# Fitting an antibody to the strands of a UPF0235 protein

A tryptophan lies on a β-strand of the UPF0235 protein DTO96_100854, from Betaproteobacteria. Its indole ring offers a binder both a broad surface to lean on and a hydrogen bond donor, and around it lies a mix of nonpolar and charged side chains.

The target sequence: MIYLQERGGDVWLQVHVQPGAKHTAWAGEYGERIKIRLNAPPVEGRANTALTVWLAQQFGCVARNVVVLKGELSRTKTVCFSGMAGQYEEMRDRIALALRG

The starting antibody Fv: VH: EVQLQESGPSLVKPSQTLSLTCSVTGDSITSHDISWIRKFPGNKLEYMGYIDKKGSTNYHPSLKSRISITRDTSKNQYYLQLNSVTTEDTATYYCASISLGVWGAGTTVTVSS VL: DIVLTQSPATLSVTPGDSVSLSCRASQSVYKVLHWYQQKSHESPRLLIKYAPMLLSGIPSRFSGSGSGTDFTLSINSVETEDFGMYFCQQAHGETATFGGGTKLEIK

Nothing here has been measured: every structure and every effect on binding is a prediction. Residues are numbered sequentially along each chain. Antibody residues are marked heavy or light, and all others belong to the target.

That tryptophan is Trp12, and light Val32 and light Tyr50 rest against it. Light Tyr30 and light Lys31 meet the stretch from Leu69 to Glu72, while light Lys49 and heavy Lys53 pair with Asp10 and Glu6, respectively. Each candidate is built on the current lead, the best design so far, and compared with it.

## The light chain across Trp12, Leu69 and Lys70

Light Lys31His seems, in the prediction, to hurt binding. The lysine in CDR-L1 lies against Leu69 and Glu72 and forms a salt bridge with the glutamate. With histidine, the complex has no reliable pose. A shorter, mostly neutral ring may fit this spot poorly, and the starting design remains the current lead.

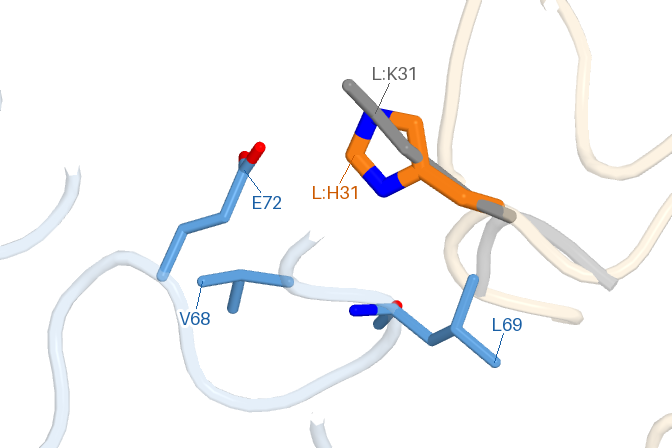
Light Lys31His near Val68, Leu69 and Glu72, with the old side chain in gray, the new one in orange and target residues in blue. Only one of the repeated predictions is pictured each time, with dashes for its possible hydrogen bonds; a bond that most other predictions lack is treated as absent in the text.

Light Tyr50Phe brings a decline in predicted affinity. This CDR-L2 tyrosine hydrogen-bonds to Asp10 and Trp12 while pressing against both, as well as Leu69 and Cys80. Phenylalanine keeps the ring but yields no dependable binding geometry. Since only the hydroxyl is missing, its hydrogen bonds probably help seat the antibody, and tyrosine stays.

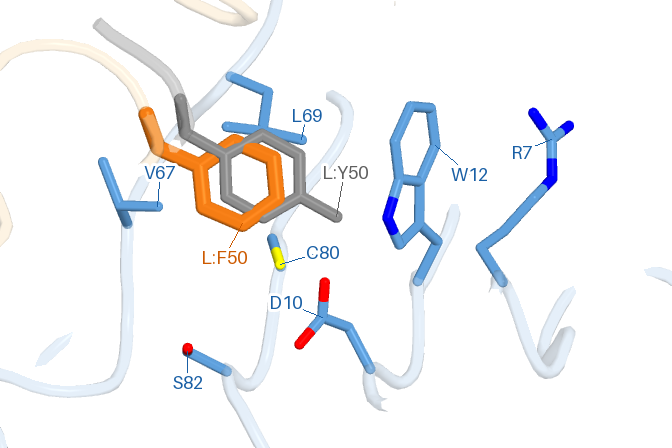
Light Tyr50Phe with Asp10, Trp12, Leu69 and Cys80.

Light Tyr30Trp leaves predicted binding essentially unchanged. The CDR-L1 tyrosine rests on Lys70, and tryptophan does the same while extending to Gly71. Either flat ring can cover the hydrocarbon part of a lysine, and the extra reach appears to add little. The substitution is not kept.

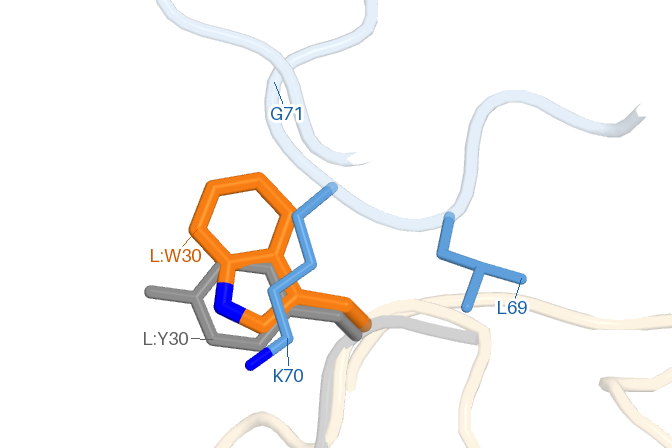
Light Tyr30Trp beside Leu69, Lys70 and Gly71.

Light Lys31Val looks harmful to modelled binding and is dropped. Valine has neither the length nor the charge that lets lysine touch Leu69 and pair with Glu72. No trustworthy pose emerges, so it is unclear which loss matters more.

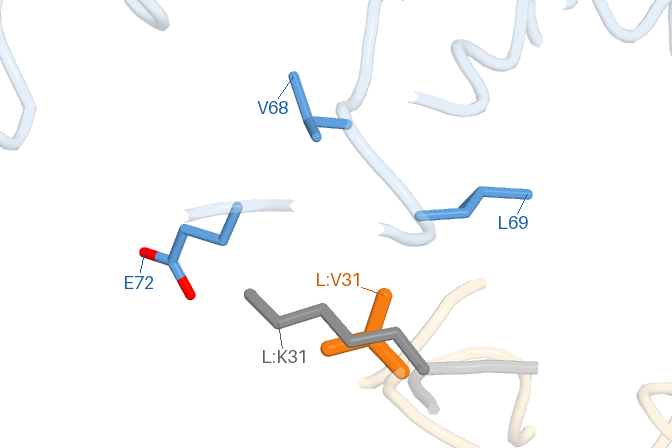
Light Lys31Val near Val68, Leu69 and Glu72.

With light Tyr50Thr, predicted affinity falls far below the current lead, and the antibody has no well-defined placement. Threonine has a hydroxyl, but on a side chain probably too short to bond to Asp10 and Trp12 as tyrosine does. It also lacks the ring that covers Leu69 and Cys80, which may explain why the drop is steeper than with phenylalanine.

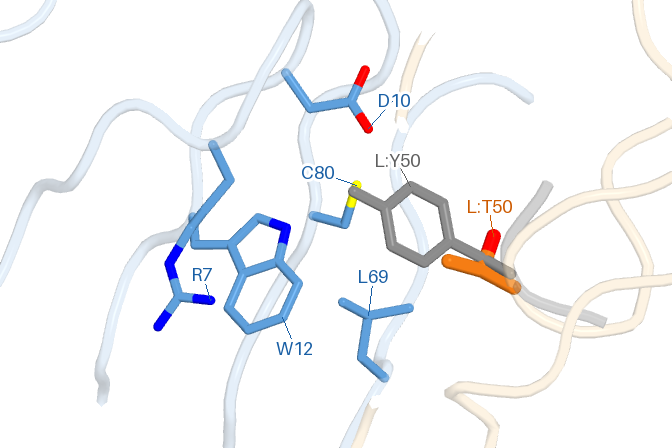
Light Tyr50Thr with Asp10, Trp12, Leu69 and Cys80.

## The heavy chain at Glu6

Heavy Lys53His is predicted to weaken binding. The CDR-H2 lysine forms a salt bridge with Glu6, the heavy chain's clearest link to the target. The histidine version cannot be placed with confidence. A long, dependably positive side chain likely suits this acidic spot better, and lysine is retained.

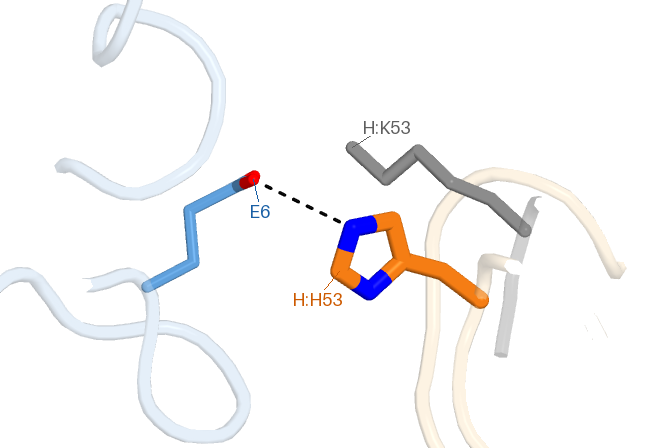
Heavy Lys53His next to Glu6.

## Light-chain side chains from Asp10 to Lys70

Light Tyr30Leu seems to hurt predicted binding badly. Tyrosine's contact with Lys70 gives way to an uncertain pose. Since tryptophan is tolerated here, a broad, flat face may matter more than nonpolar character alone. The current lead is still the starting design.

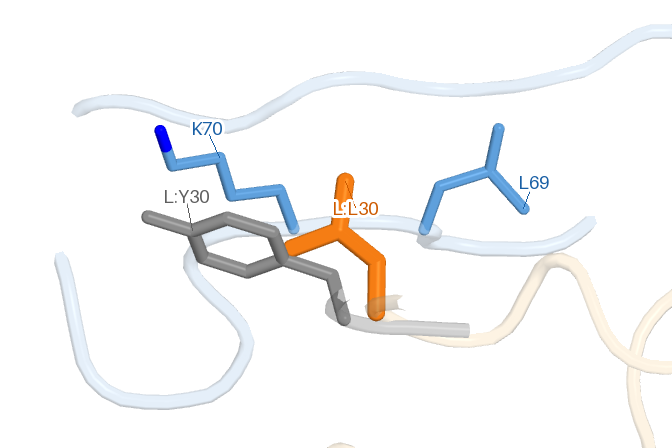
Light Tyr30Leu beside Leu69 and Lys70.

Light Val32Ile improves on the current lead in computed affinity. Both side chains sit against Trp12 from CDR-L1, and isoleucine's extra carbon plausibly fills the space beside the indole more snugly. Elsewhere, light Ser67 gains a hydrogen bond to Glu72 and light His92 loses one to Lys70, so the benefit may not be purely local. This candidate becomes the current lead.

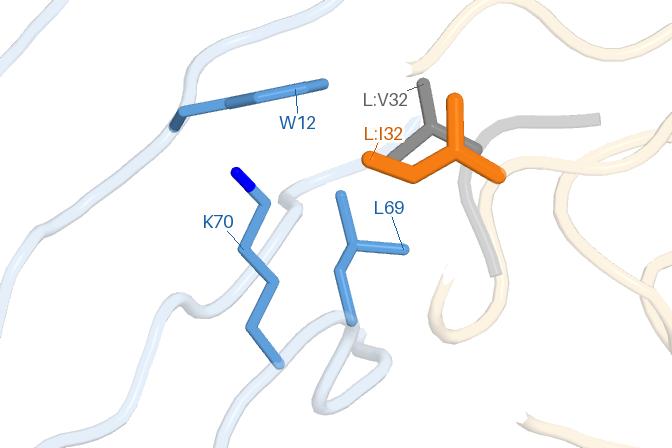
Light Val32Ile with Trp12, Leu69 and Lys70.

Light Tyr50Arg + light His92Arg is predicted to weaken binding greatly, and no credible pose is found. The pair removes the tyrosine's hydrogen bonds to Asp10 and Trp12. It also puts a positive charge in CDR-L3 near Lys70, which the histidine only grazes. Either change could be damaging, and neither is carried forward.

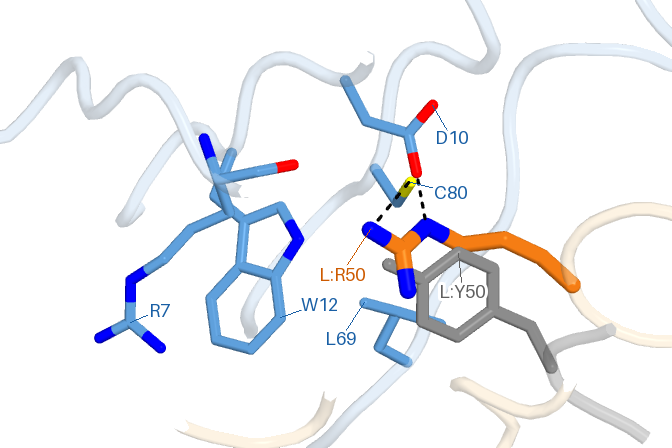
Light Tyr50Arg with Asp10, Trp12, Leu69 and Cys80.

Light Tyr30Leu + light Tyr50Leu appears very costly to modelled binding. The rings against Lys70 and Trp12 both go, and the docking becomes unreliable. Leucine at light position 30 already fares badly alone, so this discarded candidate says little about leucine at light position 50.

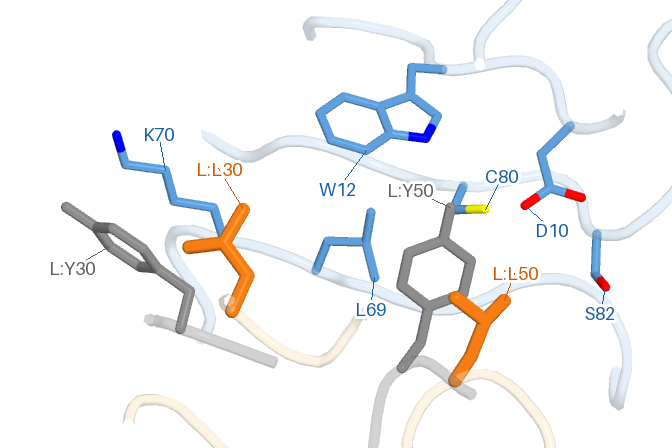
Light Tyr30Leu + light Tyr50Leu with Asp10, Trp12, Leu69, Lys70 and Cys80.

## CDR-H3 near Gly8

Heavy Ile98Thr raises predicted affinity above the current lead. Neither isoleucine nor threonine touches the target consistently, so direct contacts do not explain the gain. Light Ile32 now reaches Leu69 as well, which could reflect a small shift in how the antibody sits. The threonine joins light Ile32 in the current lead.

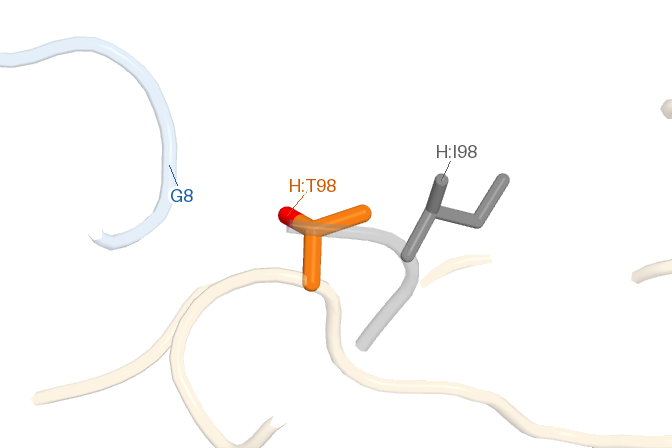
Heavy Ile98Thr near Gly8, with the old binder laid onto the new pose.

## CDR-L1 and CDR-L3 along the Leu69 strand

Light Lys31Ile + light His92Asp is predicted to strengthen binding, and both substitutions are carried forward. Isoleucine stays against Leu69 but gives up the lysine's salt bridge to Glu72 and a backbone hydrogen bond to Leu69. Aspartate turns histidine's glancing touch on Lys70 into a salt bridge.

The rest of the interface adjusts too. Heavy Lys53 gains a salt bridge to Glu89 and light Ile32 reaches Lys70, while light Met53 leaves Asn65 and Val67, and light Ser67 lets go of Glu72. Nonpolar against nonpolar and acid against base both make chemical sense, but the credit belongs to the pair. The Glu72 salt bridge is evidently dispensable in this setting, so its loss alone may not explain the earlier histidine and valine results.

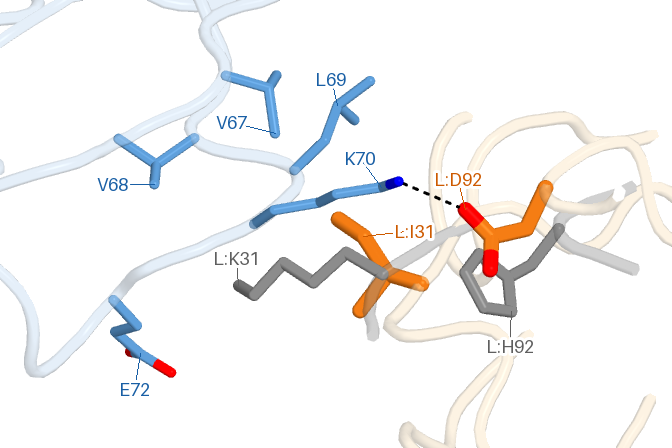
Light Lys31Ile + light His92Asp with Leu69, Lys70 and Glu72.

Light Ile31Arg seems to hurt binding in the model. Arginine keeps the Leu69 contact and restores both the backbone hydrogen bond and the Glu72 salt bridge. Light Met53 returns to Val67, but heavy Lys53 loses Glu89. Reaching for Glu72 may favor a less suitable seating of the whole antibody, and isoleucine stays.

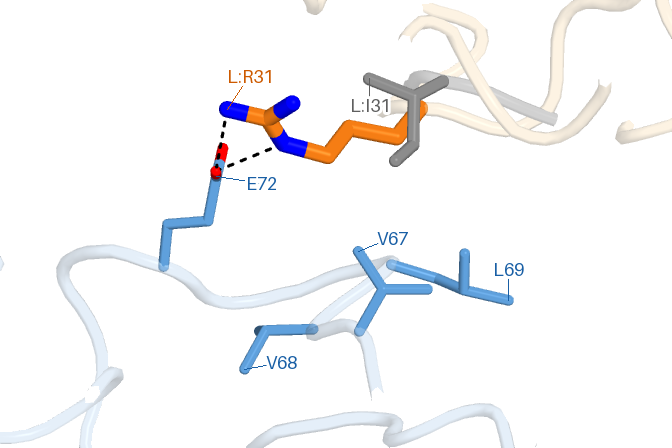
Light Ile31Arg with Val67, Val68, Leu69 and Glu72.

Light Ala91Ser shows no real departure from the current lead in predicted affinity. This CDR-L3 position hydrogen-bonds to Arg7 through its backbone, which serine does just as alanine does. The added hydroxyl finds no target partner, and although light Met53 touches Val67 again, the substitution is not adopted.

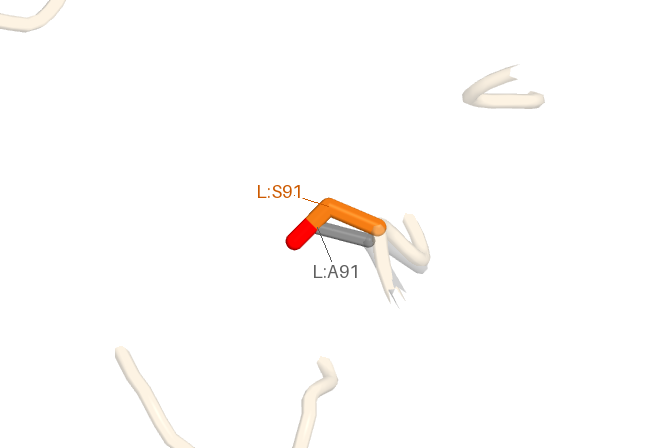
Light Ala91Ser, with no target residue close enough to be drawn.

Light Tyr30Phe weakens predicted binding. The ring still lies on Lys70 and light Met53 regains Val67, but the salt bridge from heavy Lys53 to Glu89 disappears. Tyrosine and tryptophan each carry a polar group that phenylalanine and leucine lack, which may suit these surroundings. No hydrogen bond confirms that idea, so the local contacts leave the decline unexplained. Tyrosine is kept.

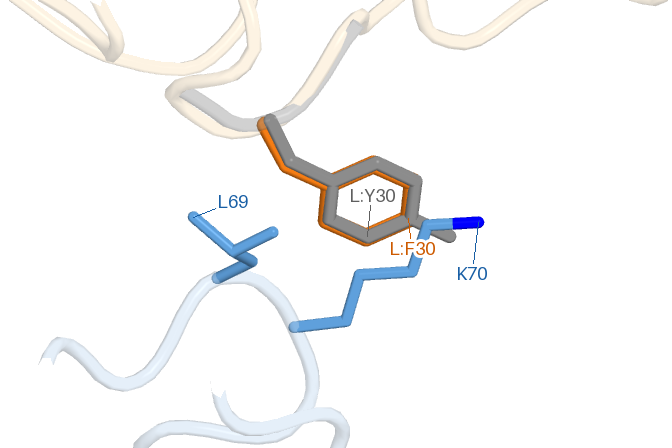
Light Tyr30Phe beside Leu69 and Lys70.

## Around Trp12 and the glycine turn

Light Tyr50Val looks severely harmful to predicted binding, leaving no convincing pose. Valine cannot hydrogen-bond to Asp10 or Trp12 through its side chain, and it is probably too small to span Trp12, Leu69 and Cys80. As with threonine, a short branched side chain seems a poor stand-in for the ring, and the current lead stands.

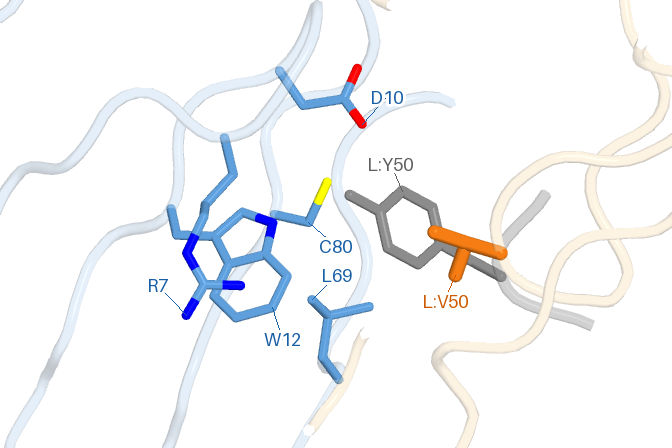
Light Tyr50Val with Asp10, Trp12, Leu69 and Cys80, the variant laid onto the earlier design's pose.

Heavy Ser99Thr + light Ile31Arg lowers predicted affinity relative to the current lead. In CDR-H3, serine only brushes Gly8 and Gly9, whereas threonine settles against Gly9. Arginine trades the Leu69 contact for a salt bridge with Glu72. Once more, light Met53 gains Val67 and heavy Lys53 loses Glu89. The arginine is unfavorable alone, so all that can be said of the threonine is that it does not rescue it. Neither is kept.

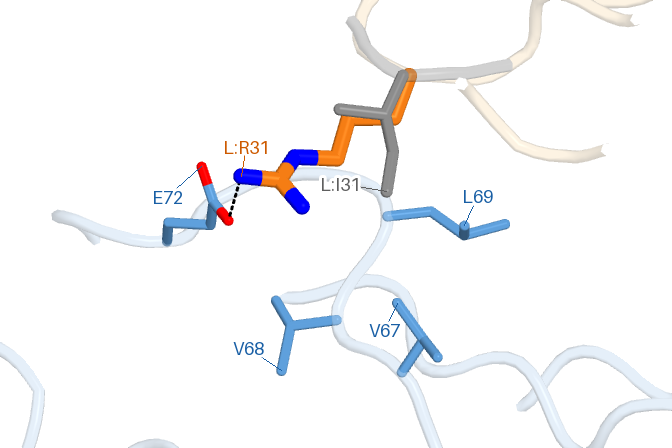
Light Ile31Arg with Val67, Val68, Leu69 and Glu72.

## The interface as a whole

The best design carries light Val32Ile + heavy Ile98Thr + light Lys31Ile + light His92Asp. It is predicted to bind far better than the starting antibody, though confidence in its modelled interface is only moderate.

Its sequence: VH: EVQLQESGPSLVKPSQTLSLTCSVTGDSITSHDISWIRKFPGNKLEYMGYIDKKGSTNYHPSLKSRISITRDTSKNQYYLQLNSVTTEDTATYYCASTSLGVWGAGTTVTVSS VL: DIVLTQSPATLSVTPGDSVSLSCRASQSVYIILHWYQQKSHESPRLLIKYAPMLLSGIPSRFSGSGSGTDFTLSINSVETEDFGMYFCQQADGETATFGGGTKLEIK

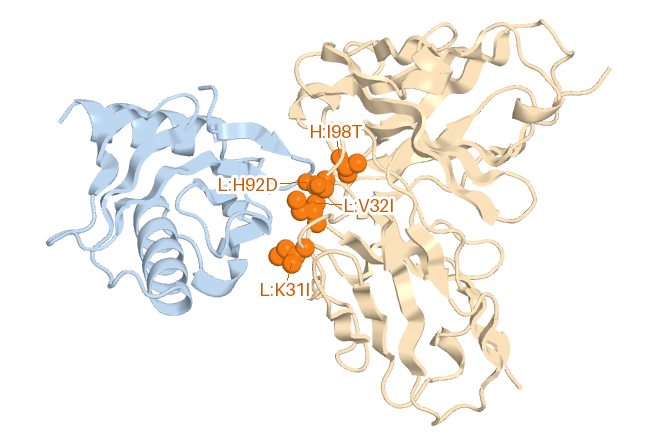
The final complex, with the target in pale blue, the binder in pale orange and the side chains that differ from the start as orange spheres.

At the center of this site, the predictions favor tyrosine at light position 50, with a ring to cover Trp12, Leu69 and Cys80 and a hydroxyl to bond with Asp10 and Trp12. Beside it they favor isoleucine at light position 32, against Trp12, and at light position 31, against Leu69, the latter in combination with aspartate at light position 92. That aspartate pairs with Lys70, while tyrosine or tryptophan at light position 30 supplies a flat face for the same lysine.

Around this core, the favored design meets acidic residues with lysines. Heavy Lys53 pairs with Glu6 and Glu89, and light Lys49, never varied, pairs with Asp10 and hydrogen-bonds to Ser82. Threonine is preferred to isoleucine at heavy position 98 despite having no steady contact, and alanine or serine serves equally at light position 91.

The predictions argue against replacing light Tyr50, especially with a small side chain, and against leucine or phenylalanine at light position 30 and histidine at heavy position 53. At light position 31 they disfavor histidine, valine and arginine, even though arginine forms a salt bridge with Glu72.